Researcher: The target is a LuxR family two-component transcriptional regulator from Thermoactinomycetaceae: MAPIHVLLVEDDPRWQRGLAEYLMRQPDLYVVGHCATKEEAIQFASGMEKVDVILMDICLAGSASGIEATLEICQFHQAKVIMLTSLEEDHFILDSYGAGAVNYIVKSNFEEIPNMIRSTYYHNPQPRFANKILKEFRRLVRFERSQLEMDKIQSLLTPTEKNILKLMIKECSQKEIAEELFISVGTVKKHVSSIMRKLECKSSQEVVKKVTQIIV

The starting minibinder is: SHELTREVFELAKKYQLVAPSELKRNVKRYEKLSEKSKEKVESRGKLIQKSLQKLQKEIFKEPDDPEEQFNASLAIAPHLVYLVFFLIQNQ

The two are predicted to dock like this:
């Protein structure tokens, strides 16, 4: 039975060599090549070599260029992409799925990587992503990320600050807010300043812009 | 009683849709959640499942071949698992 052809994309040569040696001890796995940059990975995938699975480091050369490489490769290639991540990179996992990755694994889980390759190869369907499935998944990811960001903002705010923020979004003046909530304009100004500090904004207009951009 | 979330854990295990350590981490995190948080995961997860299943049915319609039926049922599974795990981790 032909082995699973694996492309390894990682810029740390010691880790890359160790992983490649470990994978090659598996009789059903074959490391077909290795790349250290986004550009090399795209070029390799454009070539004639059979690639079934790509192990893609999220961060190459200190940037999230592994996600960019995944997005570009998935436009023209059928290989299934597994992202390699560190614990510090958890916030990139949603972007990775949005780019076309089908799975991910934390790099410290070294011994689990061969079984993840097998599972990804045999149990994930061939890329039969109609554009509609990928589009809907990206929409759901974006929605859950914006809910997370809004939850973080709301956890910083007191109930009074939340009420003031709602009125600010409705474009009420501070005088109108004071009248609506039965408090002084001076008290409204104190709360607006607190909201600005908590959201790291320089003006009330910047607060409204930041919050409305999350909602959209 | 949190039926979708249990099915997601079982699906992820049965078809190895995530690493075993990642499955274990999410099960432990989930079990420590308050009942209110578990209900939020379940209700959000059901909405996600409905959206993905609707699209799955539009694309695959009603496949007759067992292999196509299997592929259709798994077409959304990794995405559903990922989003439910995202909900769990961010309670």
């Amino acid at each position: 039975m032909a082995p699973i052809h694996v492309l390894l994309v990682e810029d740390d040569p010691r880790w890359q060599r160790g992983l490649a040696e470990y994978l090659m001890r598996q009789p059903d796995l074959y490391v077909v090549g290795h790349c250290a940059t986004k550009e090399e990975a795209i070029q390799f995938a454009s070539g004639m070599e059979k690639v079934d699975v790509i192990l893609m480091d999220i961060c190459l050369a200190g940037s999230a260029s592994g996600i960019e490489a995944t997005l570009e490769i998935c436009q023209f290639h059928q290989a299934k992409v597994i992202m390699l991540t560190s614990l510090e990179e958890d916030h990139f996992i949603l972007d990775s799925y949005g780019a076309g990755a089908v799975n991910y694994i934390v790099k410290s889980n070294f011994e689990e990587i061969p079984n993840m390759i097998r599972s990804t190869y045999y149990h994930n369907p061939q890329p039969r992503f109609a554009n509609k499935i990928l589009k809907e998944f990206r929409r759901l990811v974006r929605f859950e990320r914006s809910q997370l960001e809004m939850d973080k903002i709301q956890s910083l705010l007191t109930p009074t600050e939340k009420n003031i923020l709602k009125l600010m979004i409705k474009e009420c003046s501070q005088k109108e807010i004071a009248e609506e909530l039965f408090i002084s304009v001076g008290t409204v100004k104190k709360h607006v300043s607190s909201i600005m500090r908590k959201l790291e904004c320089k003006s009330s207009q910047e607060v409204v812009k930041k919050v409305t951009q999350i909602i959209v | 009683s949190h039926e979708l979330t249990r099915e997601v854990f079982e699906l992820a295990k049965k078809y190895q849709l995530v690493a075993p350590s990642e499955l274990k981490r999410n099960v432990k995190r989930y079990e420590k959640l308050s009942e209110k948080s578990k209900e939020k995961v379940e209700s959000r997860g059901k909405l996600i499942q409905k959206s993905l299943q609707k699209l799955q049915k539009e694309i695959f319609k009603e496949p007759d071949d067992p292999e196509e039926q299997f592929n259709a049922s798994l077409a959304i599974a990794p995405h559903l698992v990922y989003l439910v795990f995202f909900l769990i981790q961010n309670q």

Modeller: All structures and binding effects here come from predicting and scoring complexes, and none is measured.

Researcher: What does L83K do? In the binder's fourth helix, Leu83 rests against the target's Phe137, Leu140 and Val141.

Modeller: It underperforms the starting design badly in silico, and the binder has no reliable placement. The likely cause is the cost of burying a charge in a hydrophobic patch. Leucine stays.

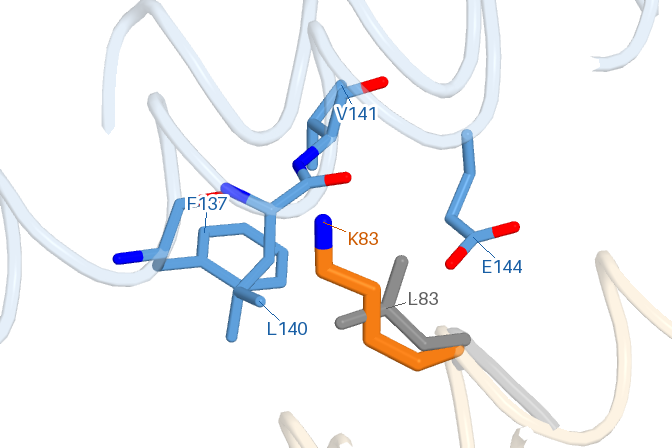
L83K near target Phe137, Leu140 and Val141, with the old side chain gray, the new one orange and target residues blue. The close-ups each come from a single predicted structure, whose polar contacts are dashed; the discussion ignores those that don't recur across predictions.

Researcher: And Y15N+A19P? The binder's Tyr15, in helix one, makes a backbone hydrogen bond to target Ser119, and its loop residue Ala19 touches target Glu112.

Modeller: The predicted effect is strongly negative, with no convincing complex. Proline may restrict the loop, or losing the aromatic ring may unsettle the helix, but the swaps cannot be judged separately.

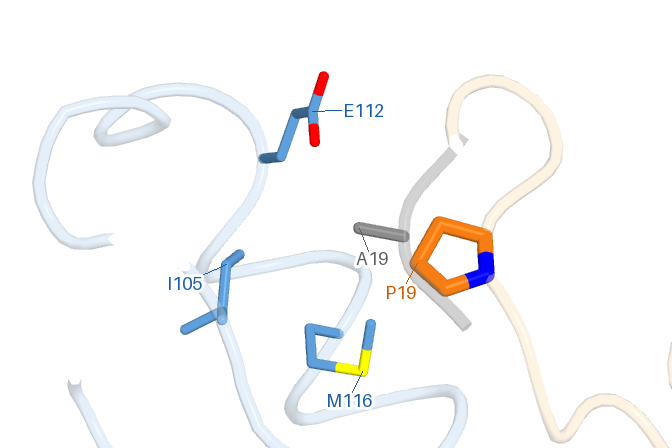
A19P on the earlier pose, with target Ile105, Glu112 and Met116.

Researcher: What about L83F, replacing the leucine that meets target Phe137, Leu140 and Val141?

Modeller: It is inferior to the start by the score, and its docking is uncertain. Since both lysine and phenylalanine lose ground, this site probably selects for shape as well as hydrophobicity.

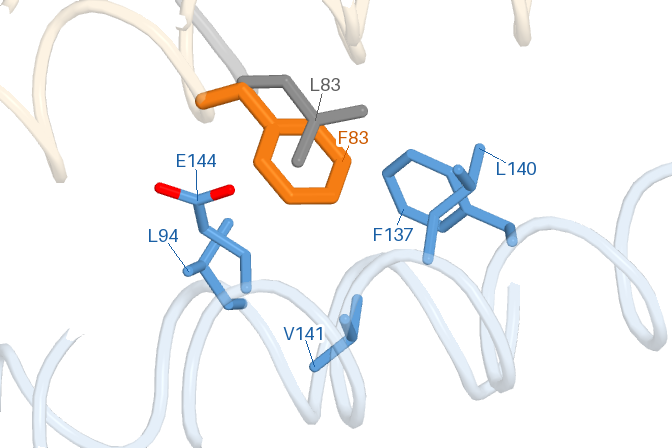
L83F among target Leu94, Phe137, Leu140 and Val141.

Researcher: How does A72V fare? Ala72, in the binder's fourth helix, has no consistent target contact.

Modeller: It outperforms the start in silico and becomes the best design so far. Valine just grazes target Pro125 and Phe129, while the binder shifts and gives up hydrogen bonds to target Ser119 and Glu112. Extra nonpolar bulk may favor the new seating, though such light contacts hardly explain the gain.

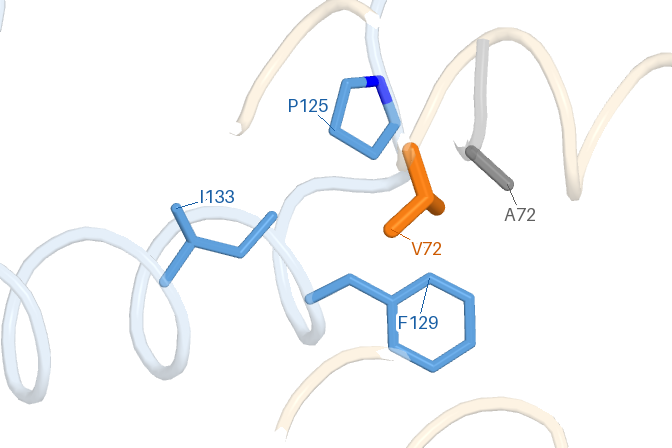
A72V on the new pose, with target Pro125, Phe129 and Ile133.

Researcher: On that background, what of L17R+A75L? The binder's loop residue Leu17 brushes target Tyr97 and Tyr104, and its Ala75, in helix four, sits against target Pro125.

Modeller: This design is far inferior by the score, and no dependable pose emerges. Leucine may crowd a tight spot, or arginine may suit its surroundings poorly. Neither swap is kept.

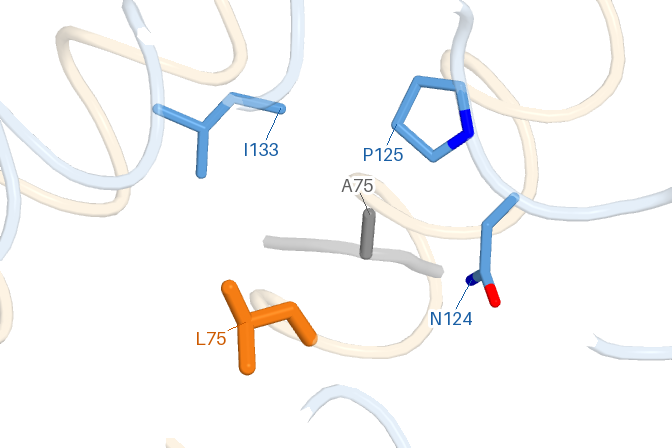
A75L on the earlier pose, beside target Asn124, Pro125 and Ile133.

Researcher: P63I changes a binder loop proline that makes no regular contact with the target. What happens?

Modeller: The predicted effect is positive, so P63I joins A72V. Isoleucine lies against target Phe129, plausibly covering more of that ring. Elsewhere, binder Glu62 gains a salt bridge to target Arg128, binder Pro20 meets target Glu112, and binder Ser21 hydrogen-bonds to target Asn109.

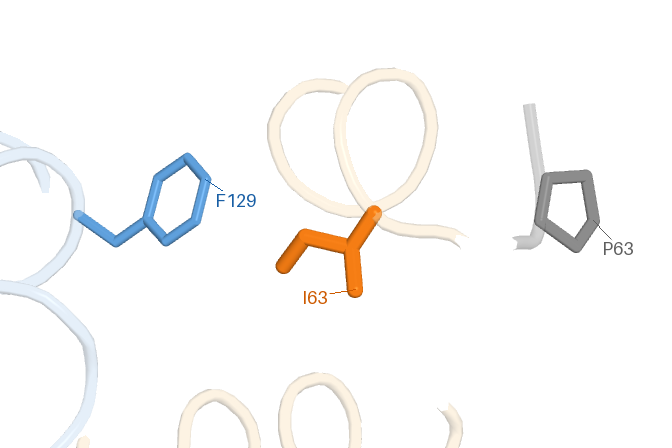
P63I on the new pose, next to target Phe129.

Researcher: And Y82F? Tyr82, in the binder's fourth helix, contacts target Ile93, Tyr97, Phe137 and Val141.

Modeller: By the score it is level with the best design so far, which stays unchanged. Phenylalanine keeps most of those partners, trading target Tyr97 for Tyr104. The hydroxyl appears dispensable.

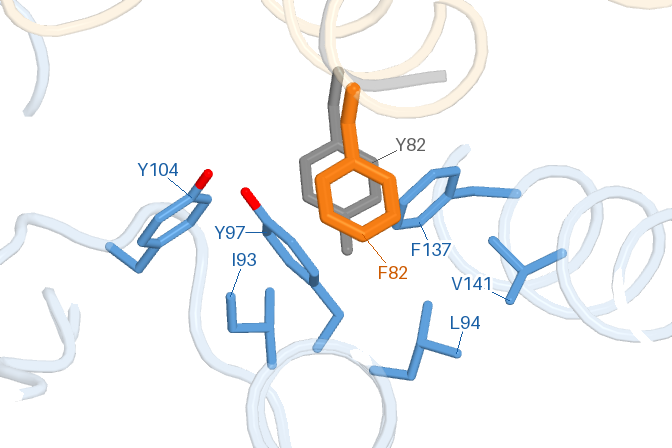
Y82F with target Ile93, Tyr97, Tyr104, Phe137 and Val141.

Researcher: What about N90V, at the end of that helix, where binder Asn90 touches target Leu148?

Modeller: The predicted effect is neutral, and the swap is left out. Valine touches the same leucine, so a more hydrophobic side chain seems to add little here.

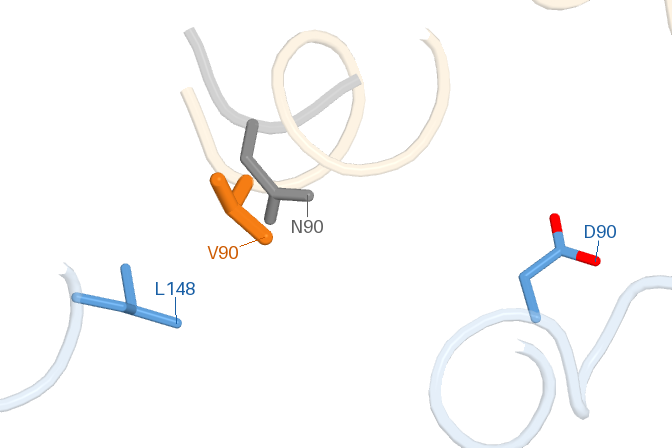
N90V with target Asp90 and Leu148.

Researcher: How about P20R+L87K? Binder Pro20, in helix two, leans on target Glu112, and binder Leu87, in helix four, only skims target Glu144.

Modeller: The pair performs about the same in silico and is not adopted. Arginine scarcely reaches target Glu112, but lysine forms a salt bridge with target Glu144. Losses elsewhere, including the hydrogen bond from binder Glu22 to target Tyr104, may offset that.

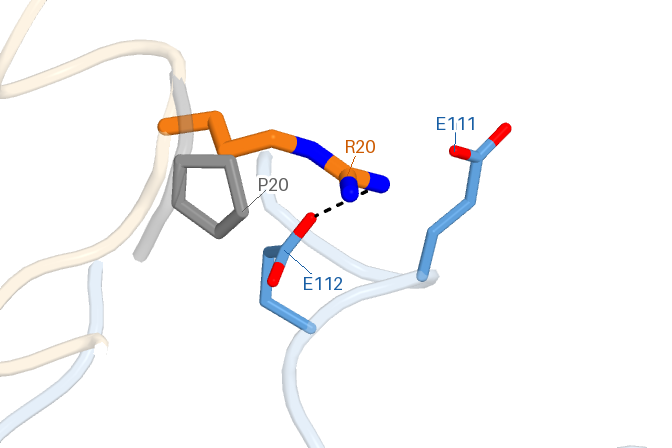
P20R near target Glu111 and Glu112.

Researcher: P20Y+E68G changes the same proline beside target Glu112, plus binder Glu68 in helix four. That glutamate contacts target Gln126 and Phe129 and hydrogen-bonds to the glutamine's backbone. What is the result?

Modeller: The design underperforms severely in silico, leaving no trustworthy binding mode. Glycine removes the side chain that makes those contacts and tends to destabilize helices. That is a plausible cause, although the tyrosine could contribute.

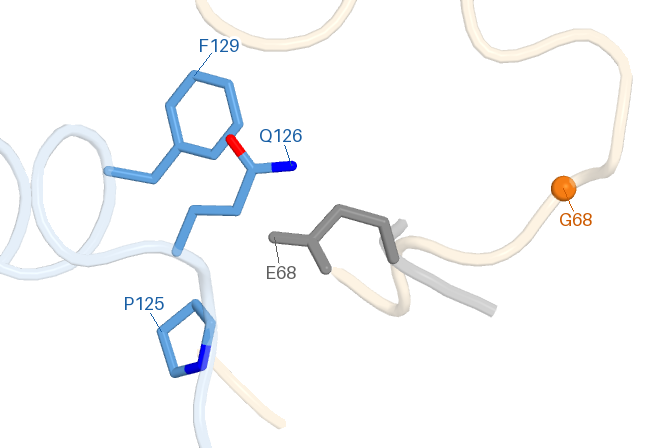
E68G on the earlier pose, with target Pro125, Gln126 and Phe129.

Researcher: What does E22R+F70L do? Binder Glu22, in helix two, hydrogen-bonds to target Tyr104, while binder Phe70, in helix four, lightly touches target His123.

Modeller: It roughly ties by the score and is set aside. Arginine forms a salt bridge with target Glu112, and leucine finds no regular partner. The binder's first loop gains contacts while its Pro20, Ser21 and Tyr82 lose some, which suggests an even exchange.

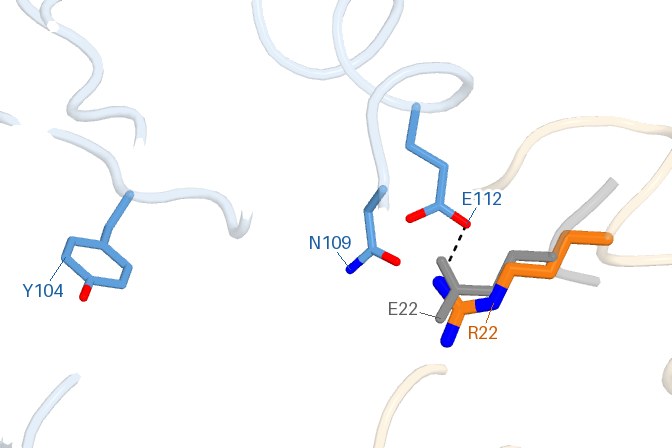
E22R with target Tyr104, Asn109 and Glu112.

Researcher: And E62V? In the binder's third helix, Glu62 forms salt bridges with target Arg128 and Lys132 and rests on target Phe129.

Modeller: There is essentially no predicted effect, so glutamate remains. Valine keeps the contact with target Phe129 without the salt bridges. Those may contribute little overall, as is common where water competes for charged groups.

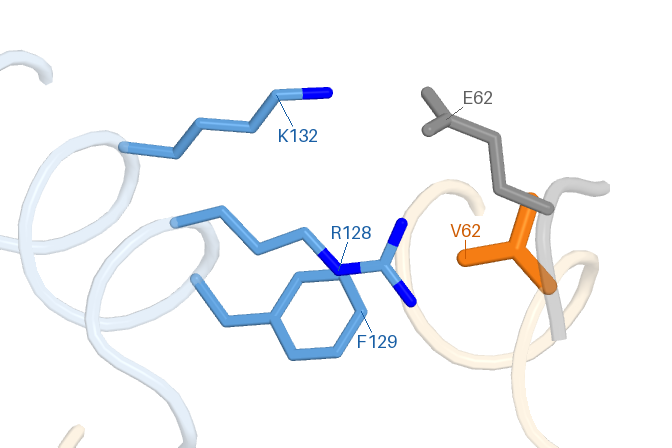
E62V beside target Arg128, Phe129 and Lys132.

Researcher: What about L52F+Y82L? Binder Leu52, in helix three, touches target Leu140, and binder Tyr82 lies against target Ile93, Tyr97, Phe137 and Val141.

Modeller: This design is far superior by the score, and both swaps carry forward. Binder Phe52 spans target Glu136, Phe137 and Leu140, while binder Leu82 keeps target Ile93 and Tyr97. Binder Ala19 gains a backbone hydrogen bond to target Tyr104, and binder Pro78 meets target Tyr97, though some other contacts disappear. Enlarging one side chain while shrinking another may let the helices fit better, but neither swap alone can take the credit.

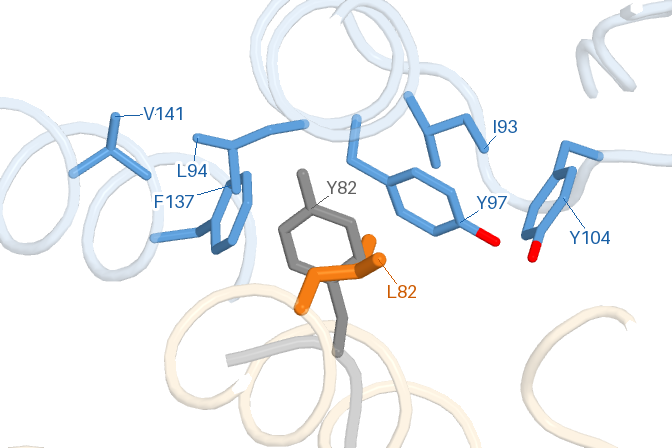
Y82L with target Ile93, Tyr97, Tyr104, Phe137 and Val141.

Researcher: From there, what does E22F+F52L do? Binder Glu22 hydrogen-bonds to target Tyr104 but sits near the negative charge of target Asp90. Binder Phe52 covers target Glu136, Phe137 and Leu140.

Modeller: In silico it roughly matches the best design so far, without replacing it. Binder Phe22 contacts target Glu88, Asp90 and Ile93, while the restored leucine reaches only target Leu140. Either the ring at binder position 52 is not essential, or the new one at 22 compensates for it.

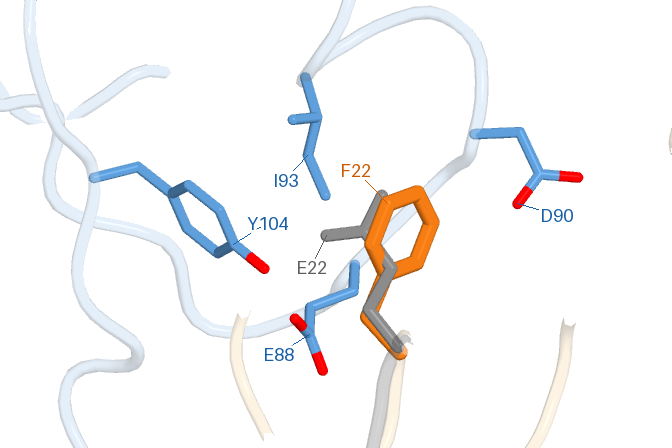
E22F with target Glu88, Asp90, Ile93 and Tyr104.

Researcher: How does F86Y fare? Phe86, in the binder's fourth helix, nestles among target Leu94, Glu144, Arg145 and Leu148.

Modeller: It is comparable by the score, and phenylalanine stays. Tyrosine retains all those partners except target Leu148, so the shared ring probably does the work.

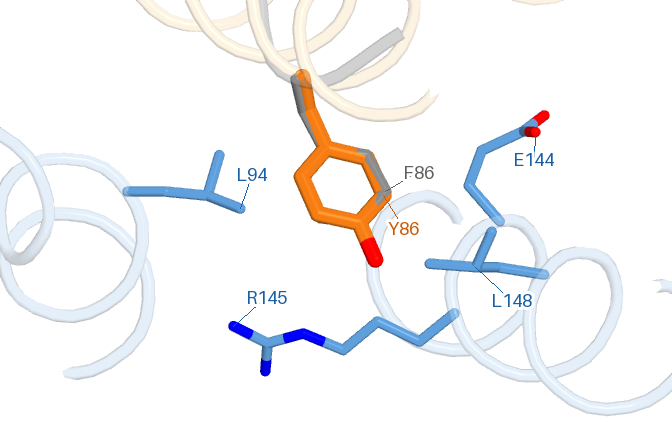
F86Y among target Leu94, Glu144, Arg145 and Leu148.

Researcher: And I63V, where the binder's loop isoleucine meets target Phe129?

Modeller: The predicted effect is negligible, and isoleucine is retained. Valine still reaches the ring, although binder Ile59 loses touch with target Lys132. Either branched side chain seems sufficient.

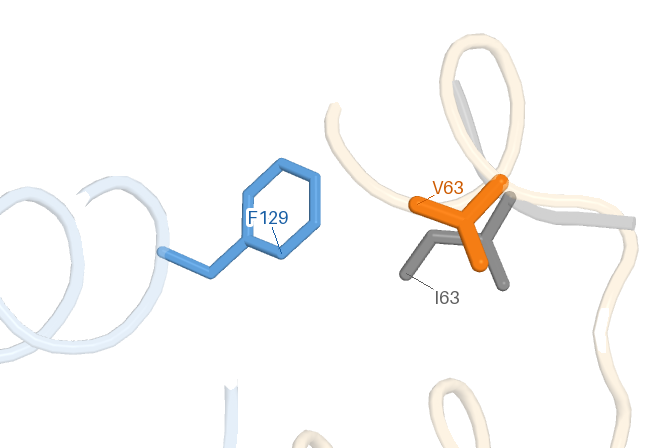
I63V next to target Phe129.

Researcher: What of N71L? Binder Asn71, in helix four, contacts target His123 and Asn124 and hydrogen-bonds to the latter's backbone.

Modeller: It neither outperforms nor underperforms in silico, and is not taken up. Leucine gives up the hydrogen bond but extends the contact to target Pro125, perhaps balancing the loss.

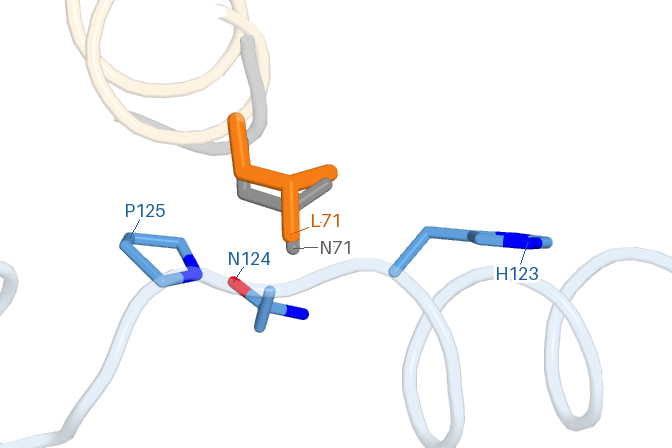
N71L beside target His123, Asn124 and Pro125.

Researcher: What does E22L do to the design? It replaces the binder glutamate that bonds to target Tyr104 and lies near target Asp90.

Modeller: The result is about equal by the score, so glutamate stays. Leucine touches target Ile93, while target Asp90 gains a hydrogen bond from binder Asn26 and a salt bridge from binder Arg29. These contacts and the relief of repulsion may only make up for the lost hydrogen bond.

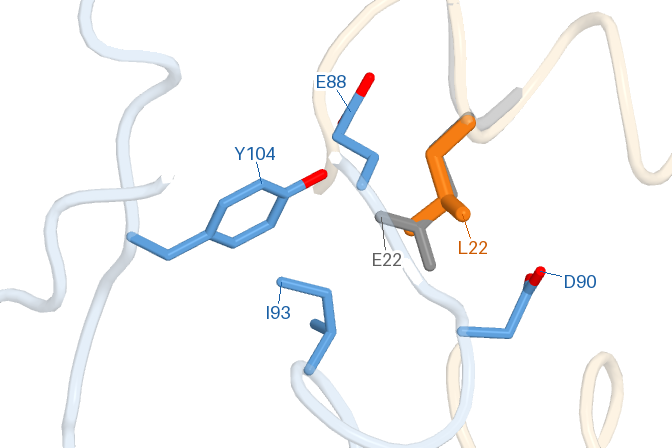
E22L with target Glu88, Asp90, Ile93 and Tyr104.

Researcher: Which design is best overall?

Modeller: The one carrying L52F+P63I+A72V+Y82L, which far outperforms the start in silico and has a confidently predicted interface: SHELTREVFELAKKYQLVAPSELKRNVKRYEKLSEKSKEKVESRGKLIQKSFQKLQKEIFKEIDDPEEQFNVSLAIAPHLVLLVFFLIQNQ

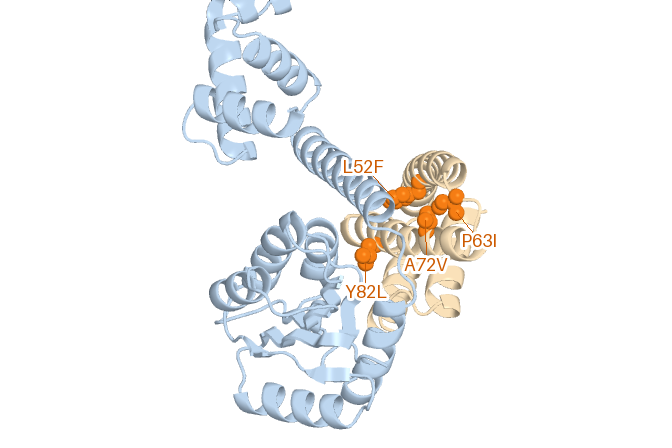
The final complex, with the target pale blue, the binder pale orange and side chains that differ from the start as orange spheres.

Researcher: What does this target want from a binder?

Modeller: The predictions favor a largely hydrophobic face on the binder's third and fourth helices. At its center, binder Leu83 meets target Phe137, Leu140 and Val141, and leucine is preferred to either alternative. Nearby, the favored combination is phenylalanine at binder position 52 with leucine at 82, while either phenylalanine or tyrosine serves at 86.

Around target Phe129, the predictions favor branched nonpolar side chains: isoleucine or valine at binder position 63, and valine at 72. They also support keeping binder Glu68, which bonds to the target's loop backbone, along with the small binder residues Ala19 and Ala75, although that evidence comes only from paired swaps.

Binder positions 22, 62, 71 and 90 tolerate different chemistry, and designs that place new charged residues opposite the target's glutamates show no predicted advantage. The clearest things to avoid are lysine or a bulky ring at binder position 83. With less certainty, the predictions also argue against proline at 19, glycine at 68 and a larger side chain at 75.